The target was a peptidase from metagenomes, possibly a single domain of it: MRGIAIKQLTECVPGGSEDYRAGYILKFNYDVDAVEQLKKLVPHTHREWHPDAHFWWVSEEYENVLTKMFGNFEALTKWQGKLL

The starting binder was a nanobody, numbered here sequentially along its chain: QVQLVESGGGLVQAGGSLRLSCAASGFTGRVWRMEWYRQAPGKEREGVAGISPSGHGTRYADSVKGRFTISRDNAKNTVYLQMNSLKPEDTAVYYCNVILVRRIGGYDIYWGQGTQVTVSA

Modelled complex:
């Protein structure tokens, strides 16, 4: 994989939205450009900011966006039965 | 009472095909992913293929790309693994799992009992 080293996640795990939709729990160091790009590429109905826990939730429907934005997304999510 | 039932395994000659099914029941839909794994005697269980609820997020082990195809029927909560061009090294017990999300954080993984696939030379 060629590195797309612009953005990196510190954590990415499976998780549900406030209303139980399947997606990804994302953590990354504060980066205004990453937040703005996430908001631009993912509709507000398919993402959530959770300030108490300091993470984003993004719907699994936007997995391709996450793959392009974060260089380590695929490595963190490839096989969940092994990553646990 | 979550249940996963694999089927479709058996004995086949090299070059042959098999289609595995995994029917999941006993939960309401909050499926994040369903995956196939396999374990050969004396080896660690390895990931084979995975598919997201939308069907767009498919993933394959390098050793099976181009030969195996994962698909799903969300109405039946069933995942399929079409295995073509089988080789003796594909011989293993094949397991399916399902990953269910909880609200906001957390998830659970459930495994089936496995189905034997044996590929003779």
């Amino acid at each position: 994989m060629r590195g797309i080293a612009i953005k990196q996640l510190t954590e990415c795990v499976p998780g549900g939205s406030e209303d139980y939709r399947a997606g990804y729990i994302l953590k990354f160091n504060y980066d205004v450009d990453a937040v703005e790009q996430l908001k631009k590429l993912v509709p507000h109905t398919h993402r959530e900011w959770h300030p108490d826990a300091h993470f984003w939730w993004v719907s699994e429907e936007y997995e391709n966006v996450l793959t392009k934005m974060f260089g380590n997304f695929e490595a963190l999510t490839k096989w969940q039965g092994k990553l646990l | 009472q979550v249940q996963l039932v694999e089927s479709g395994g058996g004995l086949v000659q090299a070059g042959g095909s098999l289609r595995l099914s995994c029917a999941a029941s006993g939960f309401t839909g909050r499926v994040w992913r369903m995956e196939w794994y396999r374990q050969a005697p004396g080896k660690e269980r390895e990931g084979v293929a995975g598919i997201s609820p939308s069907g767009h997020g498919t993933r394959y082990a390098d050793s099976v790309k181009g030969r195996f195809t994962i698909s799903r029927d969300n109405a039946k909560n069933t995942v399929y693994l079409q295995m073509n061009s089988l080789k003796p090294e594909d011989t293993a017990v094949y397991y399916c799992n399902v990953i269910l999300v909880r609200r906001i954080g957390g998830y659970d993984i459930y495994w089936g009992q496995g189905t034997q696939v044996t590929v003779s030379a």

Every structure and every change in binding came from prediction, not from measurement.

The first candidate carried G106L, in the binder's CDR3, where glycine had only grazed the target's Pro14 and Gly15. It ranked lower than the starting design. The leucine found no steady partner, and although the binder gained contacts around target residues Trp79 to Lys82, CDR3 lost contacts with the target's Gly16 and Glu18. The added bulk may have shifted the loop.

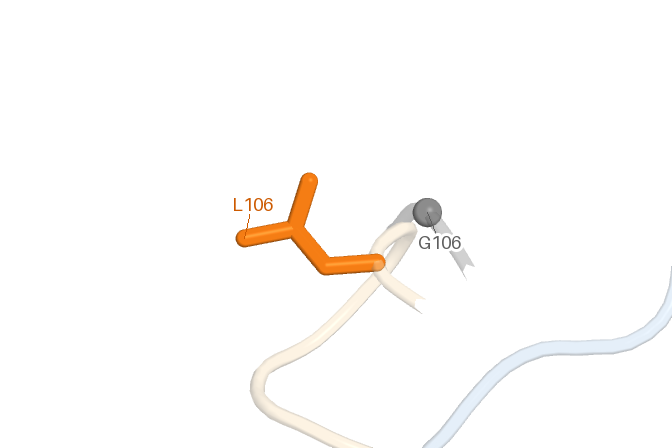
G106L in close-up, with the old side chain gray and the new one orange; target residues, blue when drawn, are too distant to appear. These views use one predicted model apiece and draw its polar contacts as dashes; the text goes by what most predictions agree on, which may be fewer bonds.

Next came V31I, in CDR1, at a valine that lightly brushed the target's Ala22. Predicted binding was weaker, so the starting design remained the running best. Isoleucine made no lasting contact with the target and nothing changed elsewhere, so the contacts explained little here.

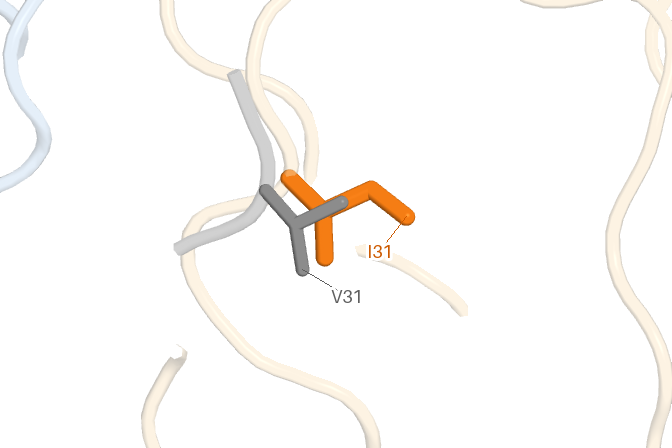
The binder's V31I mutation, with no target residue near enough to draw.

With G106A we returned to the CDR3 glycine beside the target's Pro14 and Gly15. This candidate was predicted to bind worse. Alanine made no steady contact, and as with leucine, binder Val101 left target Gly16 while binder Arg103 lost its hydrogen bond to the backbone of target Glu18. Since even a methyl group was costly, the loop probably relied on glycine's small size or backbone freedom.

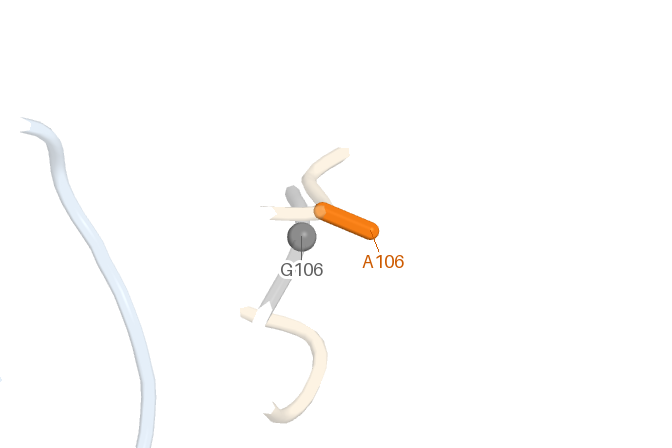
The binder's G106A mutation, with no target residue in drawing range.

V101T put a hydroxyl in place of a methyl group on a CDR3 valine that rested against the target's Pro14, Gly15, Gly16 and Ala22. It ranked worse than the starting design. Threonine kept only Pro14 and Gly15, and nearby, binder Arg103 lost its salt bridge to target Glu18. Valine and threonine are similar in shape, which suggested that a polar group so close to the backbone suited this patch poorly.

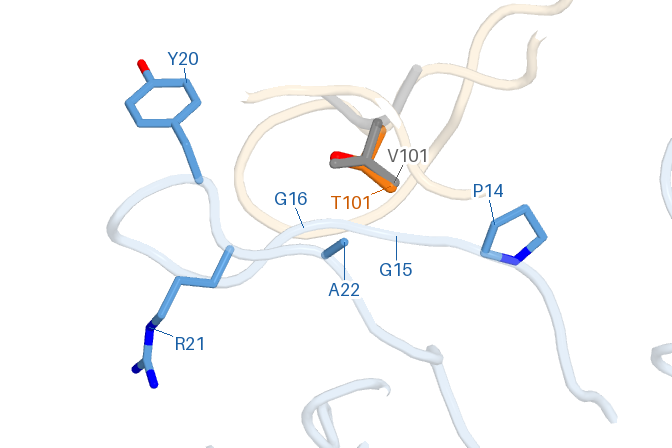
V101T with target residues Pro14, Gly15, Gly16, Tyr20, Arg21 and Ala22.

Over in CDR2, S52R replaced a serine that hydrogen-bonded to the target's Glu60. The mutation was predicted to stabilize the complex, and this candidate became the running best. Arginine formed salt bridges with the target's Glu60 and Glu63, and a long, positive side chain reaching both acids was the likely benefit. Contacts shifted elsewhere too, including a new backbone hydrogen bond between binder Gly105 and target Gly16.

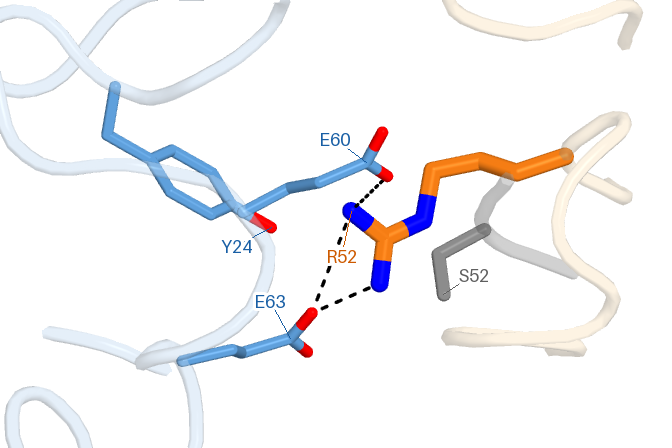
S52R with target residues Tyr24, Glu60 and Glu63.

On that background, N97T and G105T arrived together in CDR3. Asn97 had skimmed the target's Gly81, and Gly105 had made the backbone bond to target Gly16. Predicted binding was far weaker. Thr97 had no steady partner, while Thr105 leaned on the target's Phe55 but no longer bonded to Gly16. A branched residue may have distorted the backbone pairing, although the effects of the two mutations could not be separated.

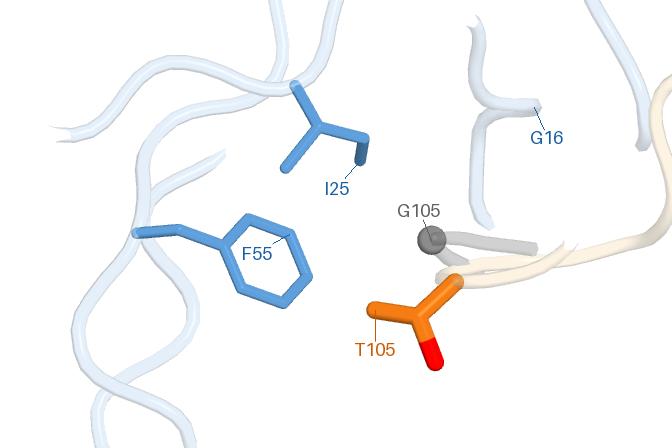
G105T with target residues Gly16, Ile25 and Phe55.

Another candidate paired R30L in CDR1 with G105K in CDR3. Arg30 had hydrogen-bonded to the target's Tyr20, and Gly105 to the target's Gly16. The pair ranked far below the running best. Leu30 hardly reached Tyr20. Lys105 gave up the backbone bond and formed a salt bridge with target Glu11, but it also sat near the positive charge of target Lys27. Lost hydrogen bonds and repulsion plausibly outweighed the new bridge, with either mutation potentially responsible.

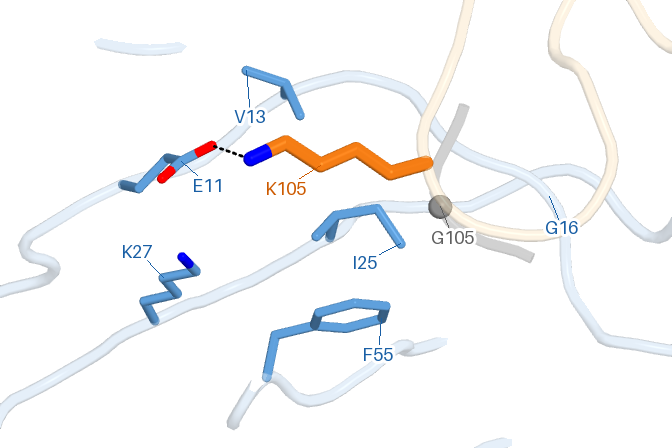
G105K among target residues including Glu11, Gly16, Lys27 and Phe55.

G50T added a side chain in CDR2, where glycine had made only glancing contact with the target's Trp79. This candidate was predicted to bind worse. Threonine did settle against Trp79, and binder Arg33 gained a salt bridge to target Glu63, but binder Glu35 lost its hydrogen bonds to the backbone of target Gln80 and Gly81. Filling this space apparently cost more than it returned.

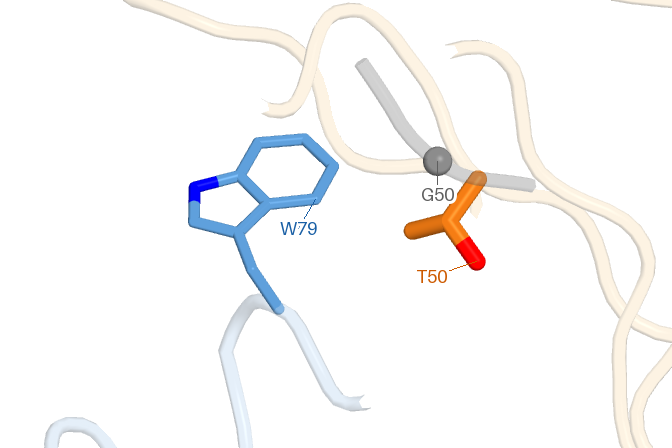
G50T beside the target's Trp79.

Then R103T and I104L changed adjacent CDR3 residues. Arg103 had lain against the target's Glu18 and Tyr20 and hydrogen-bonded to the Glu18 backbone. Ile104 had paired its backbone with target Gly16 and Ser17 while touching target Glu18 and His50. The candidate ranked far worse. Thr103 retained only Tyr20, and Leu104 lost Ser17 and His50. Together, the mutations seemed to loosen the loop's hold on this stretch of the target, though neither was tested alone.

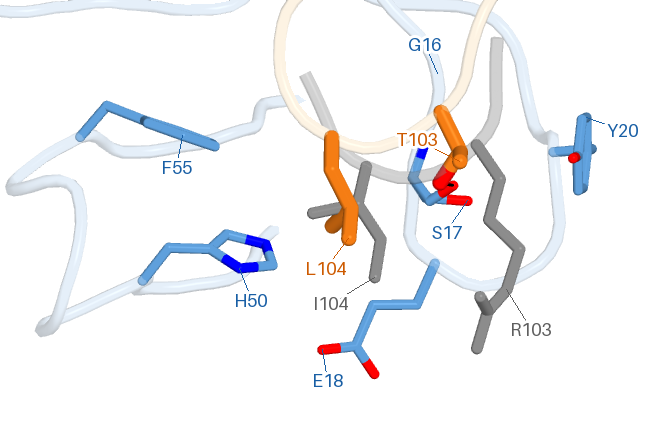
R103T and I104L with target residues Gly16, Ser17, Glu18, Tyr20, His50 and Phe55.

I99M altered a CDR3 isoleucine that sat against both Pro14 and Gln80 of the target. It was predicted to destabilize the complex greatly. Methionine stayed on Gln80 but lost Pro14, as did the binder's Val101. Being hydrophobic was evidently not enough here, and isoleucine's compact, branched shape probably supported the packing around that proline better than a flexible chain could.

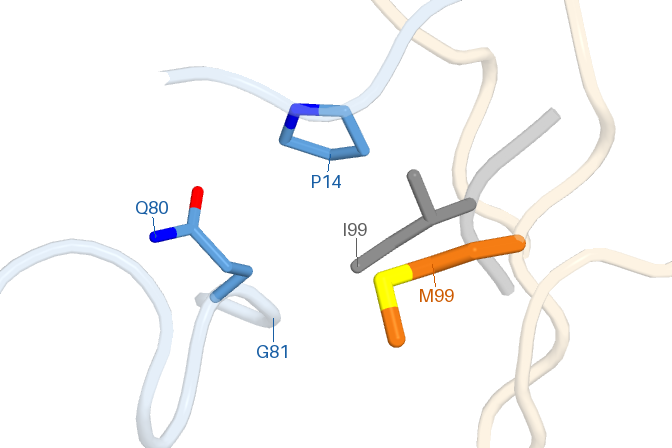
I99M with target residues Pro14, Gln80 and Gly81.

The running best still carried only S52R when I104P and I109L were tried in CDR3. Recall that Ile104 bonded to the backbone of target Gly16 and Ser17 and touched Glu18 and His50; Ile109 only just reached target Gln80 and Gly81. This candidate ranked higher, and both mutations were carried forward. Pro104 nestled against the target's Ser17, Glu18 and Tyr20, and Leu109 against its Gly81. Proline, which has no backbone NH, gave up the hydrogen bonds at position 104, while a backbone bond to target Gly16 passed from binder Arg102 to Arg103. Proline may have stiffened the loop in a useful shape, or leucine may have fitted better, but this candidate alone could not assign the credit.

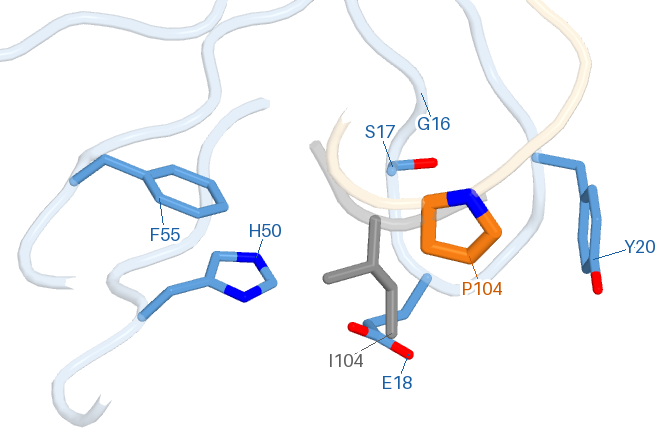
I104P with target residues Gly16, Ser17, Glu18, Tyr20, His50 and Phe55.

G106L was then tried in this altered loop, where the glycine lightly touched the target's Pro14, Gly15, Gly16 and Ile25. It ranked far lower than the new running best. The complex could not be modelled reliably, so there were no trustworthy contacts to read. The result did agree with the earlier leucine and alanine, again suggesting that the loop needed glycine here.

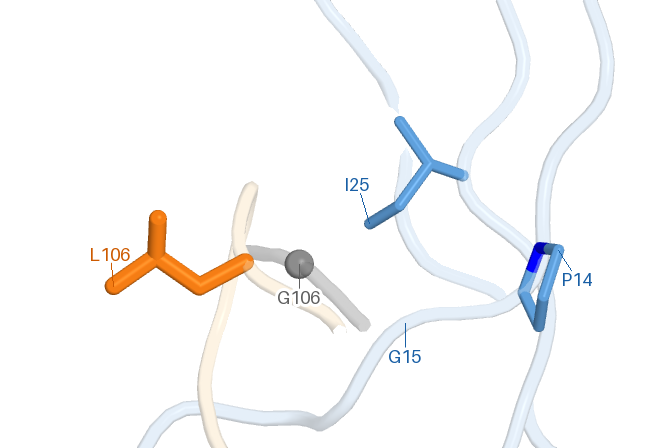
G106L with target residues Pro14, Gly15 and Ile25.

V101Y brought an aromatic ring to the CDR3 position where valine now contacted the target's Pro14, Gly15 and Ala22. Predicted binding was stronger, making this the running best. Tyrosine spread across target Gly15, Gly16, Tyr20, Arg21 and Ala22 and hydrogen-bonded to the Tyr20 backbone. Why would tyrosine help when threonine, also bearing a hydroxyl, had not? Glycines leave a strand's surface exposed, and the ring could probably cover that surface while carrying its hydroxyl out to a partner beyond threonine's reach.

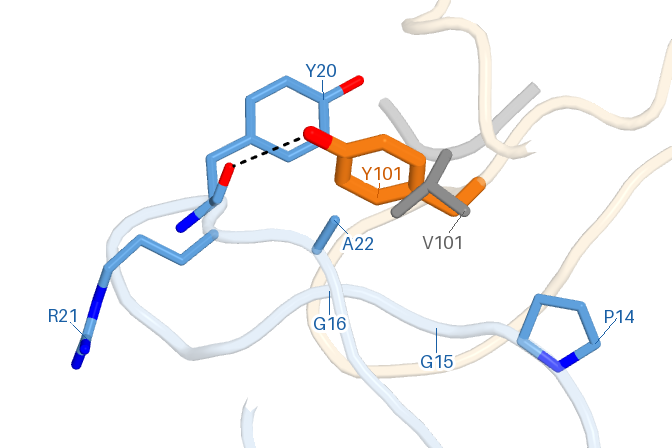
V101Y with target residues Pro14, Gly15, Gly16, Tyr20, Arg21 and Ala22.

The next candidate combined G47L in the framework with R103Y in CDR3. Gly47 had grazed the target's Trp79, while Arg103 had touched target Tyr20 and hydrogen-bonded to the backbone of target Glu18. It was predicted to bind far worse. No dependable arrangement of the complex emerged, so crowding near Trp79 and the loss of arginine's hydrogen bond were only possible explanations.

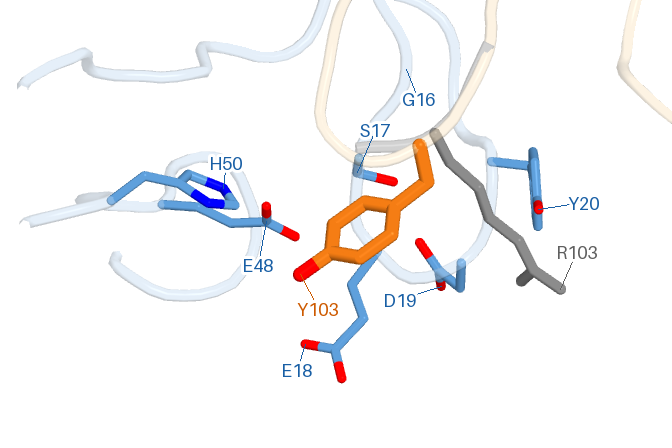
R103Y among target residues including Glu18, Asp19, Tyr20, Glu48 and His50.

L109I restored the original isoleucine in CDR3, where leucine had rested on the target's Gly81. The candidate ranked far lower, so leucine stayed. Isoleucine touched Gly81 as well, and the contacts did not account for the difference. Still, this single reversal showed that leucine mattered to the prediction in this background, perhaps because it branches farther from the backbone.

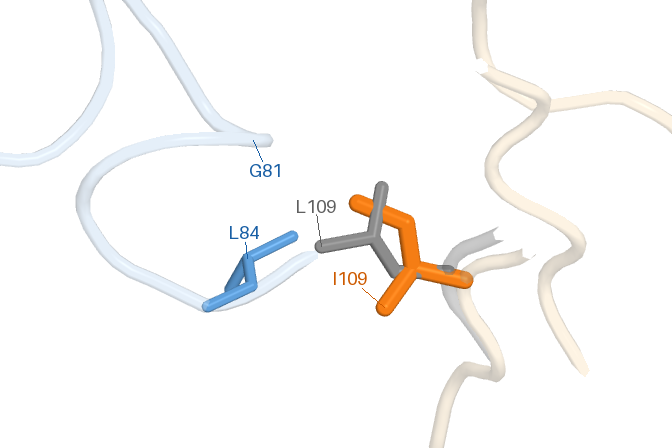
L109I with target residues Gly81 and Leu84.

G47V changed just the framework glycine at the edge of the target's Trp79. Predicted binding was far weaker than for the running best. As in the candidate containing G47L, the binder could not be placed with confidence, which suggested, without showing it directly, that there was little room for a bulky side chain here.

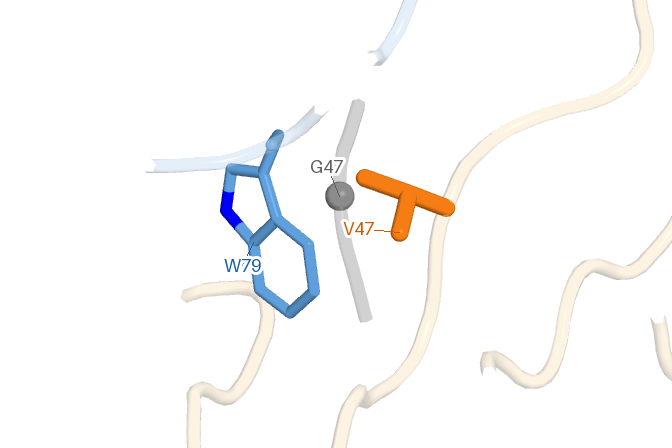
G47V beside the target's Trp79.

The best design overall therefore carried S52R, V101Y, I104P and I109L. It ranked far higher than the starting nanobody, and its interface was predicted with confidence.

Its sequence was: QVQLVESGGGLVQAGGSLRLSCAASGFTGRVWRMEWYRQAPGKEREGVAGIRPSGHGTRYADSVKGRFTISRDNAKNTVYLQMNSLKPEDTAVYYCNVILYRRPGGYDLYWGQGTQVTVSA

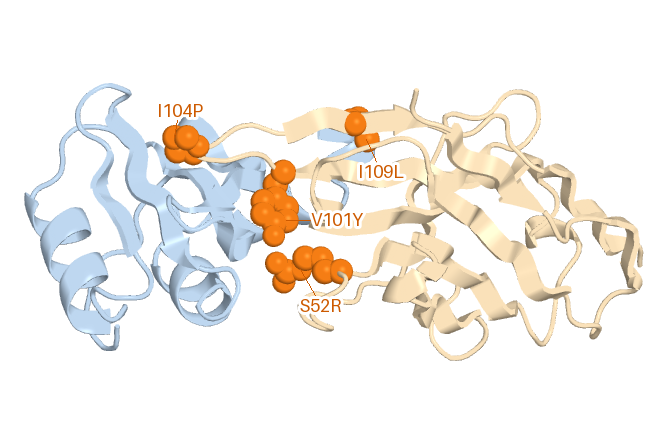
The whole final complex, with the target pale blue, the binder pale orange and the side chains that differ from the start shown as orange spheres.

So what did this target want from a binder? At the target's acidic Glu60 and Glu63, the predictions favored a long, positive side chain, supplied by binder Arg52. Along the target's Pro14 to Ala22, they favored a branched isoleucine at binder position 99 and, at 101, an aromatic ring able to add a hydrogen bond. Against target Gly81 they preferred leucine to isoleucine at binder position 109. Proline at binder position 104 belonged to the favored design, though its own contribution was never isolated.

Unchanged residues carried much of the remaining modelled interface. Binder Trp32 lay against target residues including Pro14, Tyr24 and Gln80. The binder's Arg33, Glu35 and Tyr37 offered polar groups to the target backbone between Thr77 and Lys82, and the backbones of binder Arg102 and Gly105 paired with target Gly16.

The predictions also favored keeping the binder's glycines at 47, 50 and 106 and, on the weaker evidence of paired mutations, its Arg103 and Gly105. They argued against a small polar side chain at 101, a flexible methionine at 99 and the larger isoleucine at 31. Above all, a binder glycine that hardly met this target was not necessarily an empty space worth filling.